A binder for this site on the PadR N-terminal domain-containing transcription regulator must solve a mixed chemical problem. Helices present aromatic and aliphatic side chains, while the neighbouring strands and loops carry charges and backbone groups that need new partners once water is displaced. The binder examined here is a nanobody of 119 residues.

Target sequence: MSTSQMLKGILEGCLLAIISEGEIYGYEMSEKLAKYGFTMASEGSIYPLLIRMQKEGLITSVMKESPSGPKRKYYTLTEKGEEALDEFMDRWEAMQSSVERLLEGKGRKK

Starting nanobody sequence: QVQLQESGGGLVQAGGSLRLSCAASGSTSSILIMGWYRQAPGKEREFVAAIETDGDPDWRDSVKGRFTISRDNAKNTVYLQMNSLKPEDTAVYYCAATTHDEVLIFSYWGQGTQVTVSS

The predicted pose of the binder on its target:
């Protein structure tokens, strides 16, 4: 598994979590990820992943008009997306616990 | 492989307009999304706008209402119409593309075109 594929799986879960908080557009998601330290997401790299997540039925989108501006795509979770978020949180907690336990005794300075 | 060529940069007075073009060549059928980034001297590169193959755009909030991204699929070309330009918009503007093979980042970049907005 490449580093990019591992980050893609984690990033998908993070996007599910962000979208679960309410309707949101892509740039807004990328700004939120950047605030948590996902700097590659702030460079617009999340858009291919959003396209895939929608094709998988995890999220849905609507084009919204503003009174004086162009339409923008907003995303929300589907029921399948809510389930995927729950599964991601469980997998993350298990993986985090296992990795931390393994690394705890390695004697790293810090 | 994808090659990207920008054009349309230059010097303009504050309040003026420029239209940037980015022509894509090579394996263009694999492109999912194209976008524009900019980098001012001494600053990190920042996202400006992106447009999907189907024409759905997004943009950074600070350029809303001033910049419009569009595309011509027959020409494999993406445009950035920049209106109401400010000195803060001065930067090298880069075209970028992501393909079906890419994960999480834009992997193809143009050489950049200079935009200078004088006050």

All structures are computed, and each effect rests on a prediction of interface quality rather than a measurement. Numbering is sequential along each chain and follows no antibody convention. Each mutant is made from, and compared with, the working design, the best sequence up to that point.

## Positions 56 and 59

Carrying aspartate 56 to asparagine and tryptophan 59 to phenylalanine, the binder is predicted to bind far worse than the working design. In CDR2, Asp56 originally forms a salt bridge with target Lys73, and Trp59 rests against target Pro70 and Arg72. The mutant cannot be placed reliably, and the lost charge and smaller ring are both possible causes.

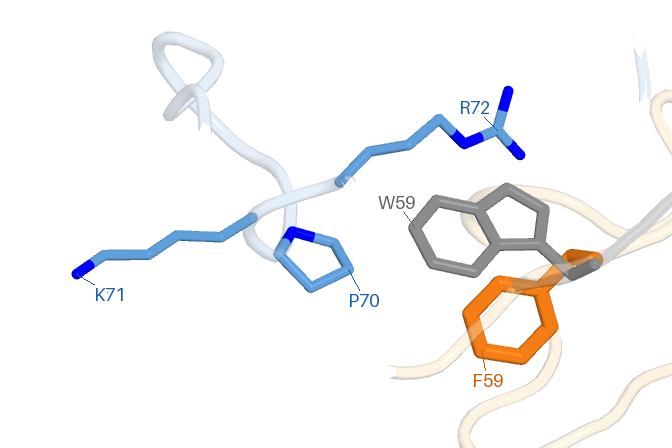
Tryptophan 59 to phenylalanine overlaid on the earlier pose, with the old side chain gray, the new one orange, and target Pro70, Lys71 and Arg72 blue. Throughout, dashed lines are the polar contacts of just the one model drawn; only those that persist from model to model count as bonds in the text.

## Positions 52, 59 and 105

Glutamate 52 to aspartate, tryptophan 59 to tyrosine and isoleucine 105 to glutamate bring a large predicted loss in complex formation. Glu52 of CDR2 lies against target Ile51 and pairs with target Lys73, which a shorter acid might struggle to reach. Ile105 of CDR3 only grazes the target. No dependable structure emerges to separate the effects.

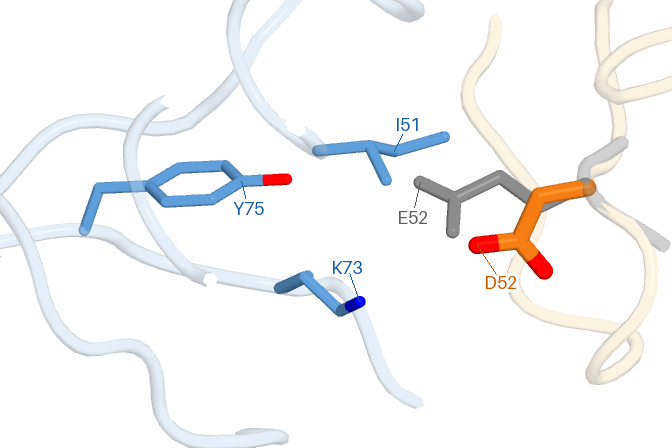
Glutamate 52 to aspartate, overlaid near target Ile51, Lys73 and Tyr75.

## Position 59

With tryptophan 59 to tyrosine alone, modelled engagement of the target wanes sharply. No binding geometry is well defined, suggesting that this working design depends on the broad indole ring covering target Pro70 and Arg72.

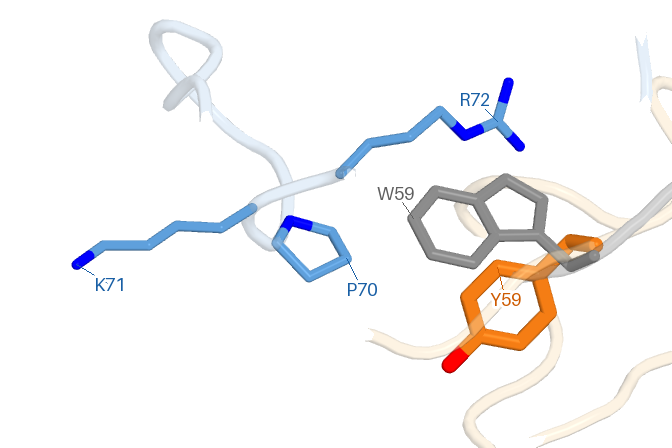
Tryptophan 59 to tyrosine, overlaid near target Pro70, Lys71 and Arg72.

## Positions 52 and 59

The mutant combining glutamate 52 to aspartate with tryptophan 59 to tyrosine is expected to bind far less avidly than the working design. Its placement is uncertain. The tyrosine suffices for such a loss, so the cost of shortening the acid remains unknown.

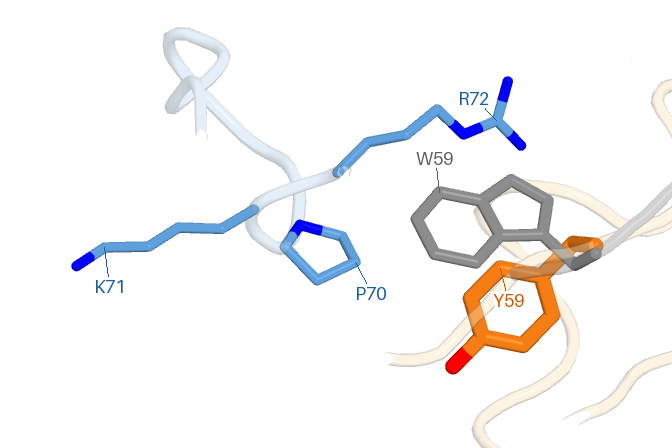
Tryptophan 59 to tyrosine, superimposed beside target Pro70, Lys71 and Arg72.

## Positions 52, 58 and 104

In the computed complex, glutamate 52 to tyrosine, aspartate 58 to tyrosine and leucine 104 to glycine make binding far less favorable. They remove the acids paired with target Lys73 and Arg72, along with a CDR3 side chain that meets target Lys8 and Leu11. Any of these losses could explain why no credible arrangement results.

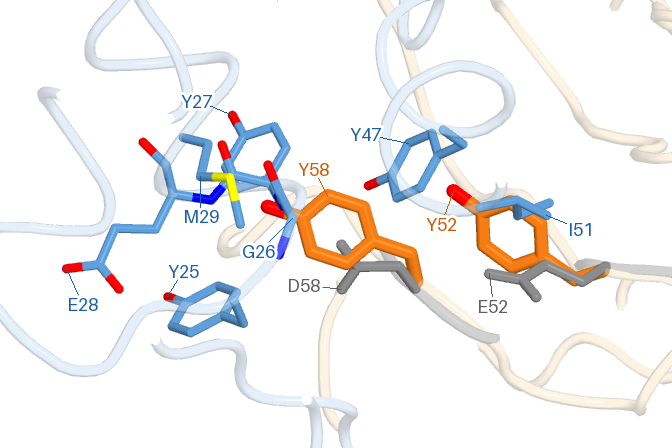
Aspartate 58 and glutamate 52 to tyrosine, overlaid near target Tyr27, Tyr47 and Ile51.

## Positions 52, 103 and 104

Carrying glutamate 52 to asparagine, valine 103 to histidine and leucine 104 to tryptophan, the binder is predicted to bind far worse. Asparagine cannot keep the salt bridge to target Lys73, and the larger CDR3 residues may crowd target Lys8, although the new contacts are unresolved.

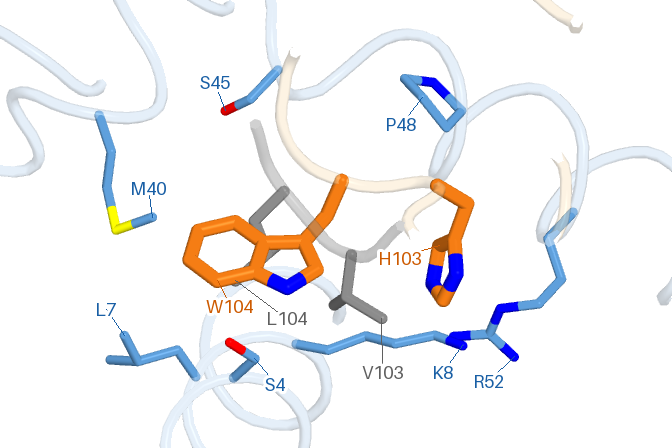
Leucine 104 to tryptophan and valine 103 to histidine, overlaid near target Lys8, Pro48 and Arg52.

## Position 58

The computed consequence of aspartate 58 to glutamate is a large loss in binding. Binder Asp58 hydrogen bonds to the target's Tyr27 backbone and Tyr47, and forms a salt bridge with its Arg72. Glutamate keeps the charge yet yields no reliable complex, so one extra methylene probably pushes the carboxylate out of this network.

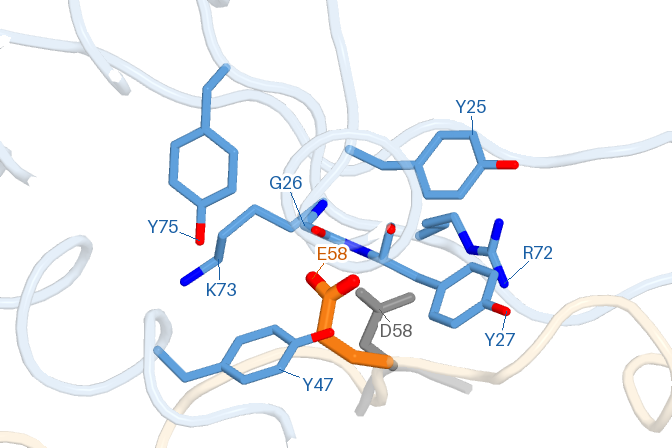
Aspartate 58 to glutamate, overlaid near target Tyr27, Tyr47 and Arg72.

## Position 57

With proline 57 to phenylalanine, predicted engagement intensifies greatly. The CDR2 proline has no lasting target contact, whereas Phe57 lies against target Met63 and Lys71 and forms a main-chain hydrogen bond with target Lys73. Binder Trp59 also gains a bond to the target's Lys71 backbone. Proline lacks an amide hydrogen, so the gain plausibly combines a freed backbone donor with hydrophobic packing. This mutant becomes the working design.

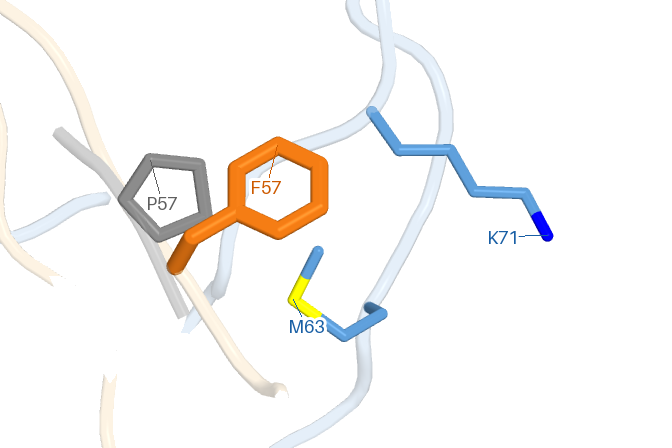
Proline 57 to phenylalanine, with target Met63 and Lys71.

## Position 105

The isoleucine 105 to arginine mutant is expected to bind about as well as the working design. Isoleucine only brushes target Pro48, and arginine just reaches target Ser45 and Pro48, so neither appears to contribute much. The mutation is not kept.

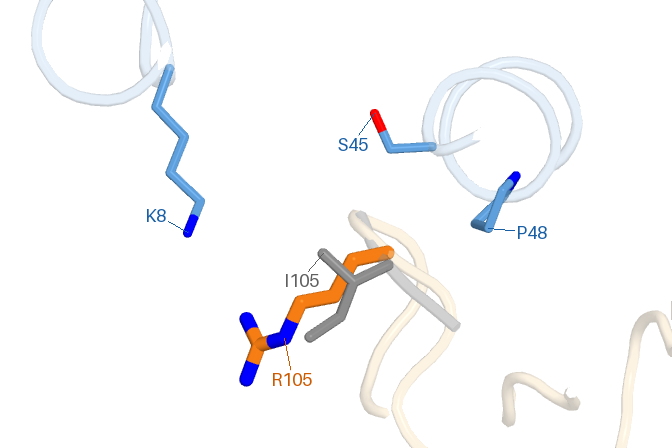
Isoleucine 105 to arginine, with target Lys8, Ser45 and Pro48.

## Positions 58, 59 and 98

In the modelled complex, aspartate 58 to glutamate, tryptophan 59 to tyrosine and threonine 98 to isoleucine make binding far less favorable. No trustworthy geometry remains. The first two were each damaging in the starting design and may again disturb contacts around target Arg72, obscuring any effect of replacing binder Thr98 beside target Pro48.

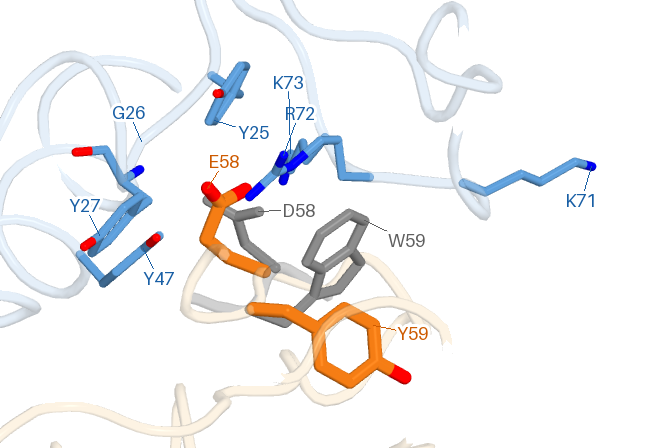
Aspartate 58 to glutamate and tryptophan 59 to tyrosine, overlaid near target Tyr27, Tyr47 and Arg72.

## Positions 57, 59 and 104

Carrying phenylalanine 57 to threonine, tryptophan 59 to tyrosine and leucine 104 to phenylalanine, the binder is predicted to bind far worse. Threonine offers less nonpolar surface to target Met63, and tyrosine a smaller ring to target Arg72, while binder Leu104 makes only glancing contacts beforehand. With the mutant's placement uncertain, no single cause can be assigned.

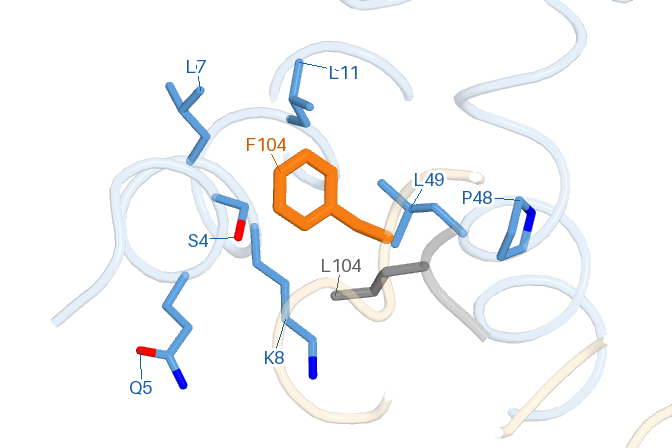
Leucine 104 to phenylalanine, with target Lys8, Leu11, Pro48 and Leu49.

## Positions 56 and 57

Aspartate 56 to threonine and phenylalanine 57 to tyrosine bring a predicted loss in complex formation. Binder Thr56 still touches target Met63 but gives up the salt bridge to target Lys73. Binder Tyr57 holds no stable contact, and neighbouring Trp59 loses its bond to target Lys71. Either the missing charge or the added hydroxyl could loosen this segment.

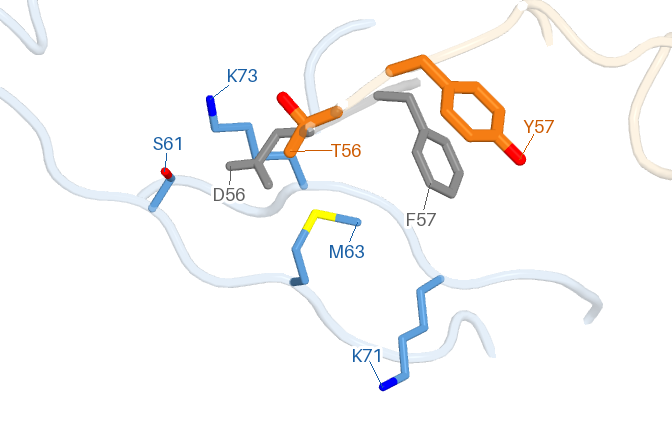
Phenylalanine 57 to tyrosine and aspartate 56 to threonine, with target Met63, Lys71 and Lys73.

## Positions 98 and 105

With threonine 98 to glycine and isoleucine 105 to arginine, modelled engagement intensifies. Binder Gly98 gives up threonine's contact with target Pro48, but binder Val103 now settles against target Pro48 and Leu49. The arginine remains peripheral and made no clear difference alone, so glycine is the likelier contributor, perhaps by letting CDR3 rearrange. Both mutations are carried forward.

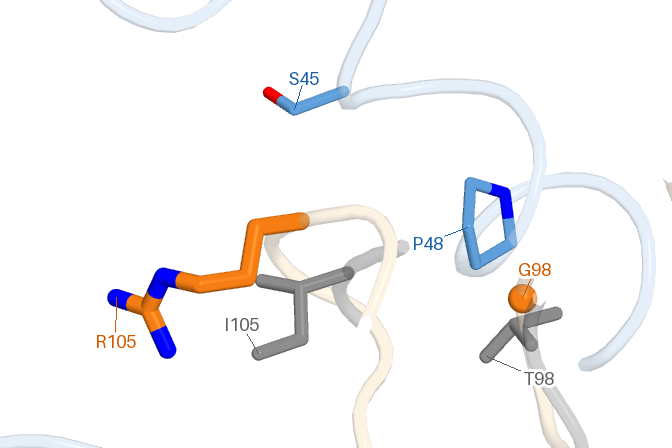
Isoleucine 105 to arginine and threonine 98 to glycine, with target Ser45 and Pro48.

## Position 52

The glutamate 52 to arginine mutant is expected to bind far less avidly than the working design. A longer, positive side chain replaces the acid paired with target Lys73. Repulsion and crowding are reasonable explanations, though there is no reliable structure to check them against.

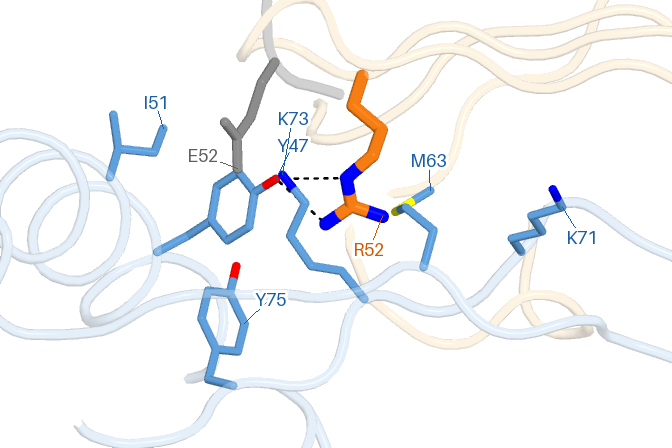
Glutamate 52 to arginine, with target Tyr47, Ile51 and Lys73.

## Position 59 in the current background

In the computed complex, the tryptophan 59 to tyrosine mutant binds about as favorably as the working design. Tyrosine keeps the contact with target Pro70 and the backbone hydrogen bond to target Arg72. Binder Phe57 loses its bond to target Lys73, while binder Lys64 gains bonds to target Ser66 and Ser68. The same mutation was very costly in the starting design, so the interface now seems better able to compensate. Tryptophan is retained.

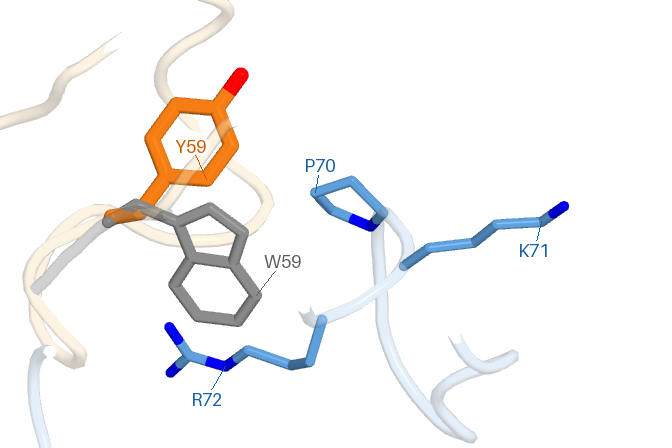
Tryptophan 59 to tyrosine, with target Pro70, Lys71 and Arg72.

## Position 103

Carrying valine 103 to alanine, the binder is predicted to bind worse. Valine nestles among target Lys8, Pro48, Leu49 and Arg52. Alanine keeps the main-chain bond to Leu49 but packs only against Arg52, suggesting that a methyl group underfills the site. Binder Phe57 also loses its backbone bond to target Lys73.

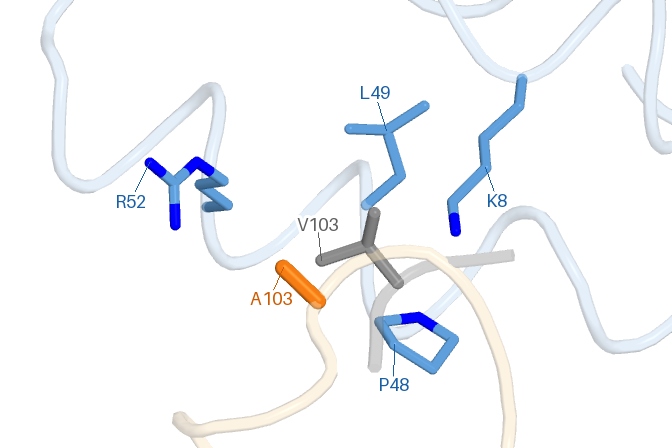
Valine 103 to alanine, with target Lys8, Pro48, Leu49 and Arg52.

## Positions 32, 57 and 105

Leucine 32 to methionine, phenylalanine 57 to leucine and arginine 105 to lysine bring a predicted gain in complex formation. In CDR1, Met32 keeps leucine's contact with target Ile51 and adds target Pro48. Binder Leu57 no longer leans on target Lys71 but preserves the packing with target Met63 and the backbone bond to target Lys73. Binder Lys105 forms a new salt bridge with target Glu43. Their individual shares are unknown, and all three enter the working design.

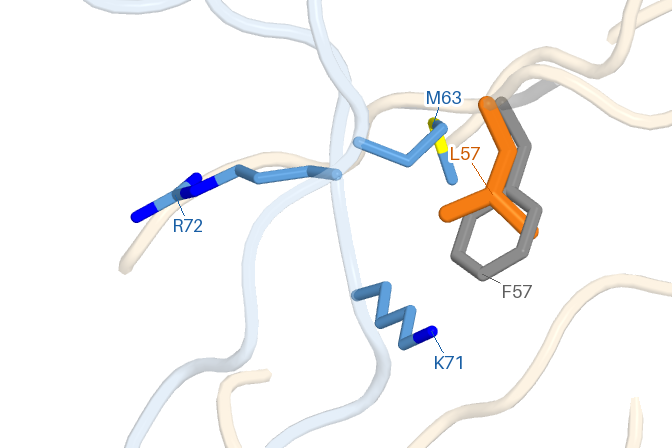
Phenylalanine 57 to leucine, with target Met63, Lys71 and Arg72.

## Positions 32, 57 and 105 again

With methionine 32 to lysine, leucine 57 to threonine and lysine 105 to leucine, modelled engagement wanes sharply. The mutant has no well-defined placement. Possible causes are a charge beside nonpolar target Pro48 and Ile51, poorer coverage of target Met63, and loss of the salt bridge to target Glu43.

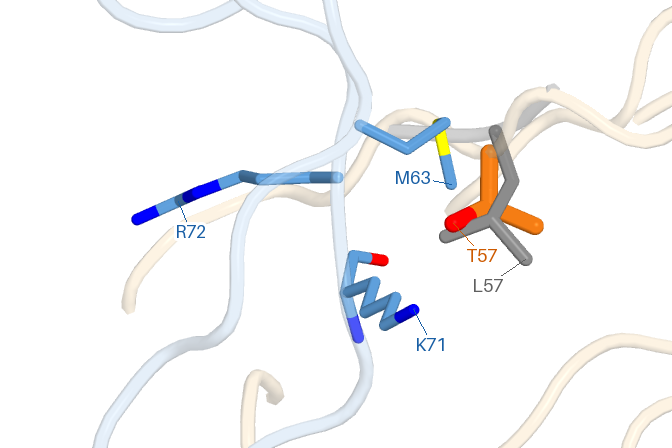
Leucine 57 to threonine, overlaid near target Met63, Lys71 and Arg72.

## Positions 33, 104 and 105

The mutant combining isoleucine 33 to leucine, leucine 104 to tyrosine and lysine 105 to asparagine is expected to bind far less avidly. Ile33 of CDR1 fits against target Tyr47 and Ile51, and binder Leu104 against target Lys8. Altered shape at either site, or the lost charge opposite target Glu43, may be responsible, but the new contacts cannot be established.

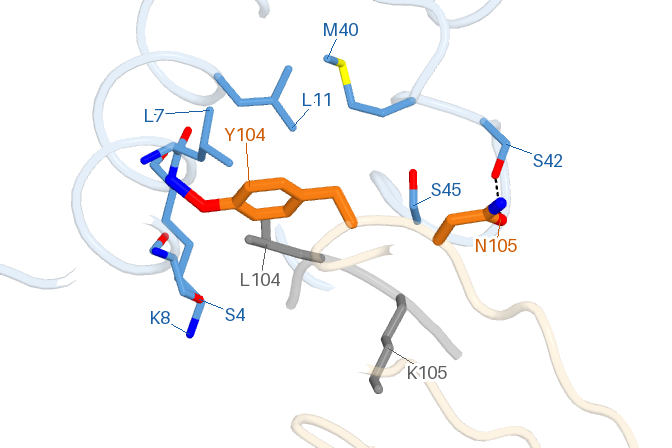
Leucine 104 to tyrosine and lysine 105 to asparagine, overlaid near target Lys8, Met40 and Ser45.

## What the predictions favor

The best design overall carries leucine 32 to methionine, proline 57 to leucine, threonine 98 to glycine and isoleucine 105 to lysine, and is predicted to bind far better than the start.

Final sequence: QVQLQESGGGLVQAGGSLRLSCAASGSTSSIMIMGWYRQAPGKEREFVAAIETDGDLDWRDSVKGRFTISRDNAKNTVYLQMNSLKPEDTAVYYCAAGTHDEVLKFSYWGQGTQVTVSS

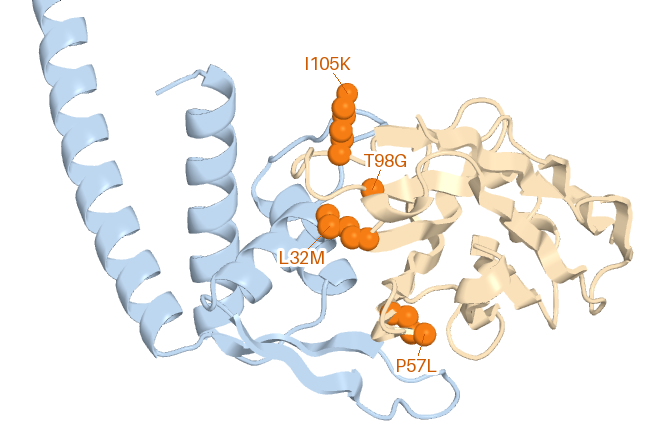
The final complex, with the target pale blue, the binder pale orange and side chains that differ from the start as orange spheres.

The predictions favor an acidic CDR2, with binder Glu52 and Asp56 facing target Lys73, and the short Asp58 linking target Tyr27, Tyr47 and Arg72. Binder position 57 suits leucine or phenylalanine, which cover target Met63 while pairing with the target backbone. Tryptophan is the safer residue at binder position 59, since tyrosine is tolerated only in a better-supported interface. Framework Phe47, Arg60 and Asp61 also meet the target's tyrosines, although no mutant tests them.

Against the target's helices, the favored binder offers nonpolar Met32, Ile33, Val103 and Leu104, with glycine at 98 and a lysine at 105 reaching Glu43 in a target loop. The clearest changes to avoid in the binder are arginine at 52, proline at 57, a longer acid at 58 and alanine at 103. Threonine or tyrosine at 57 is also disfavored, though only on the evidence of combined mutations.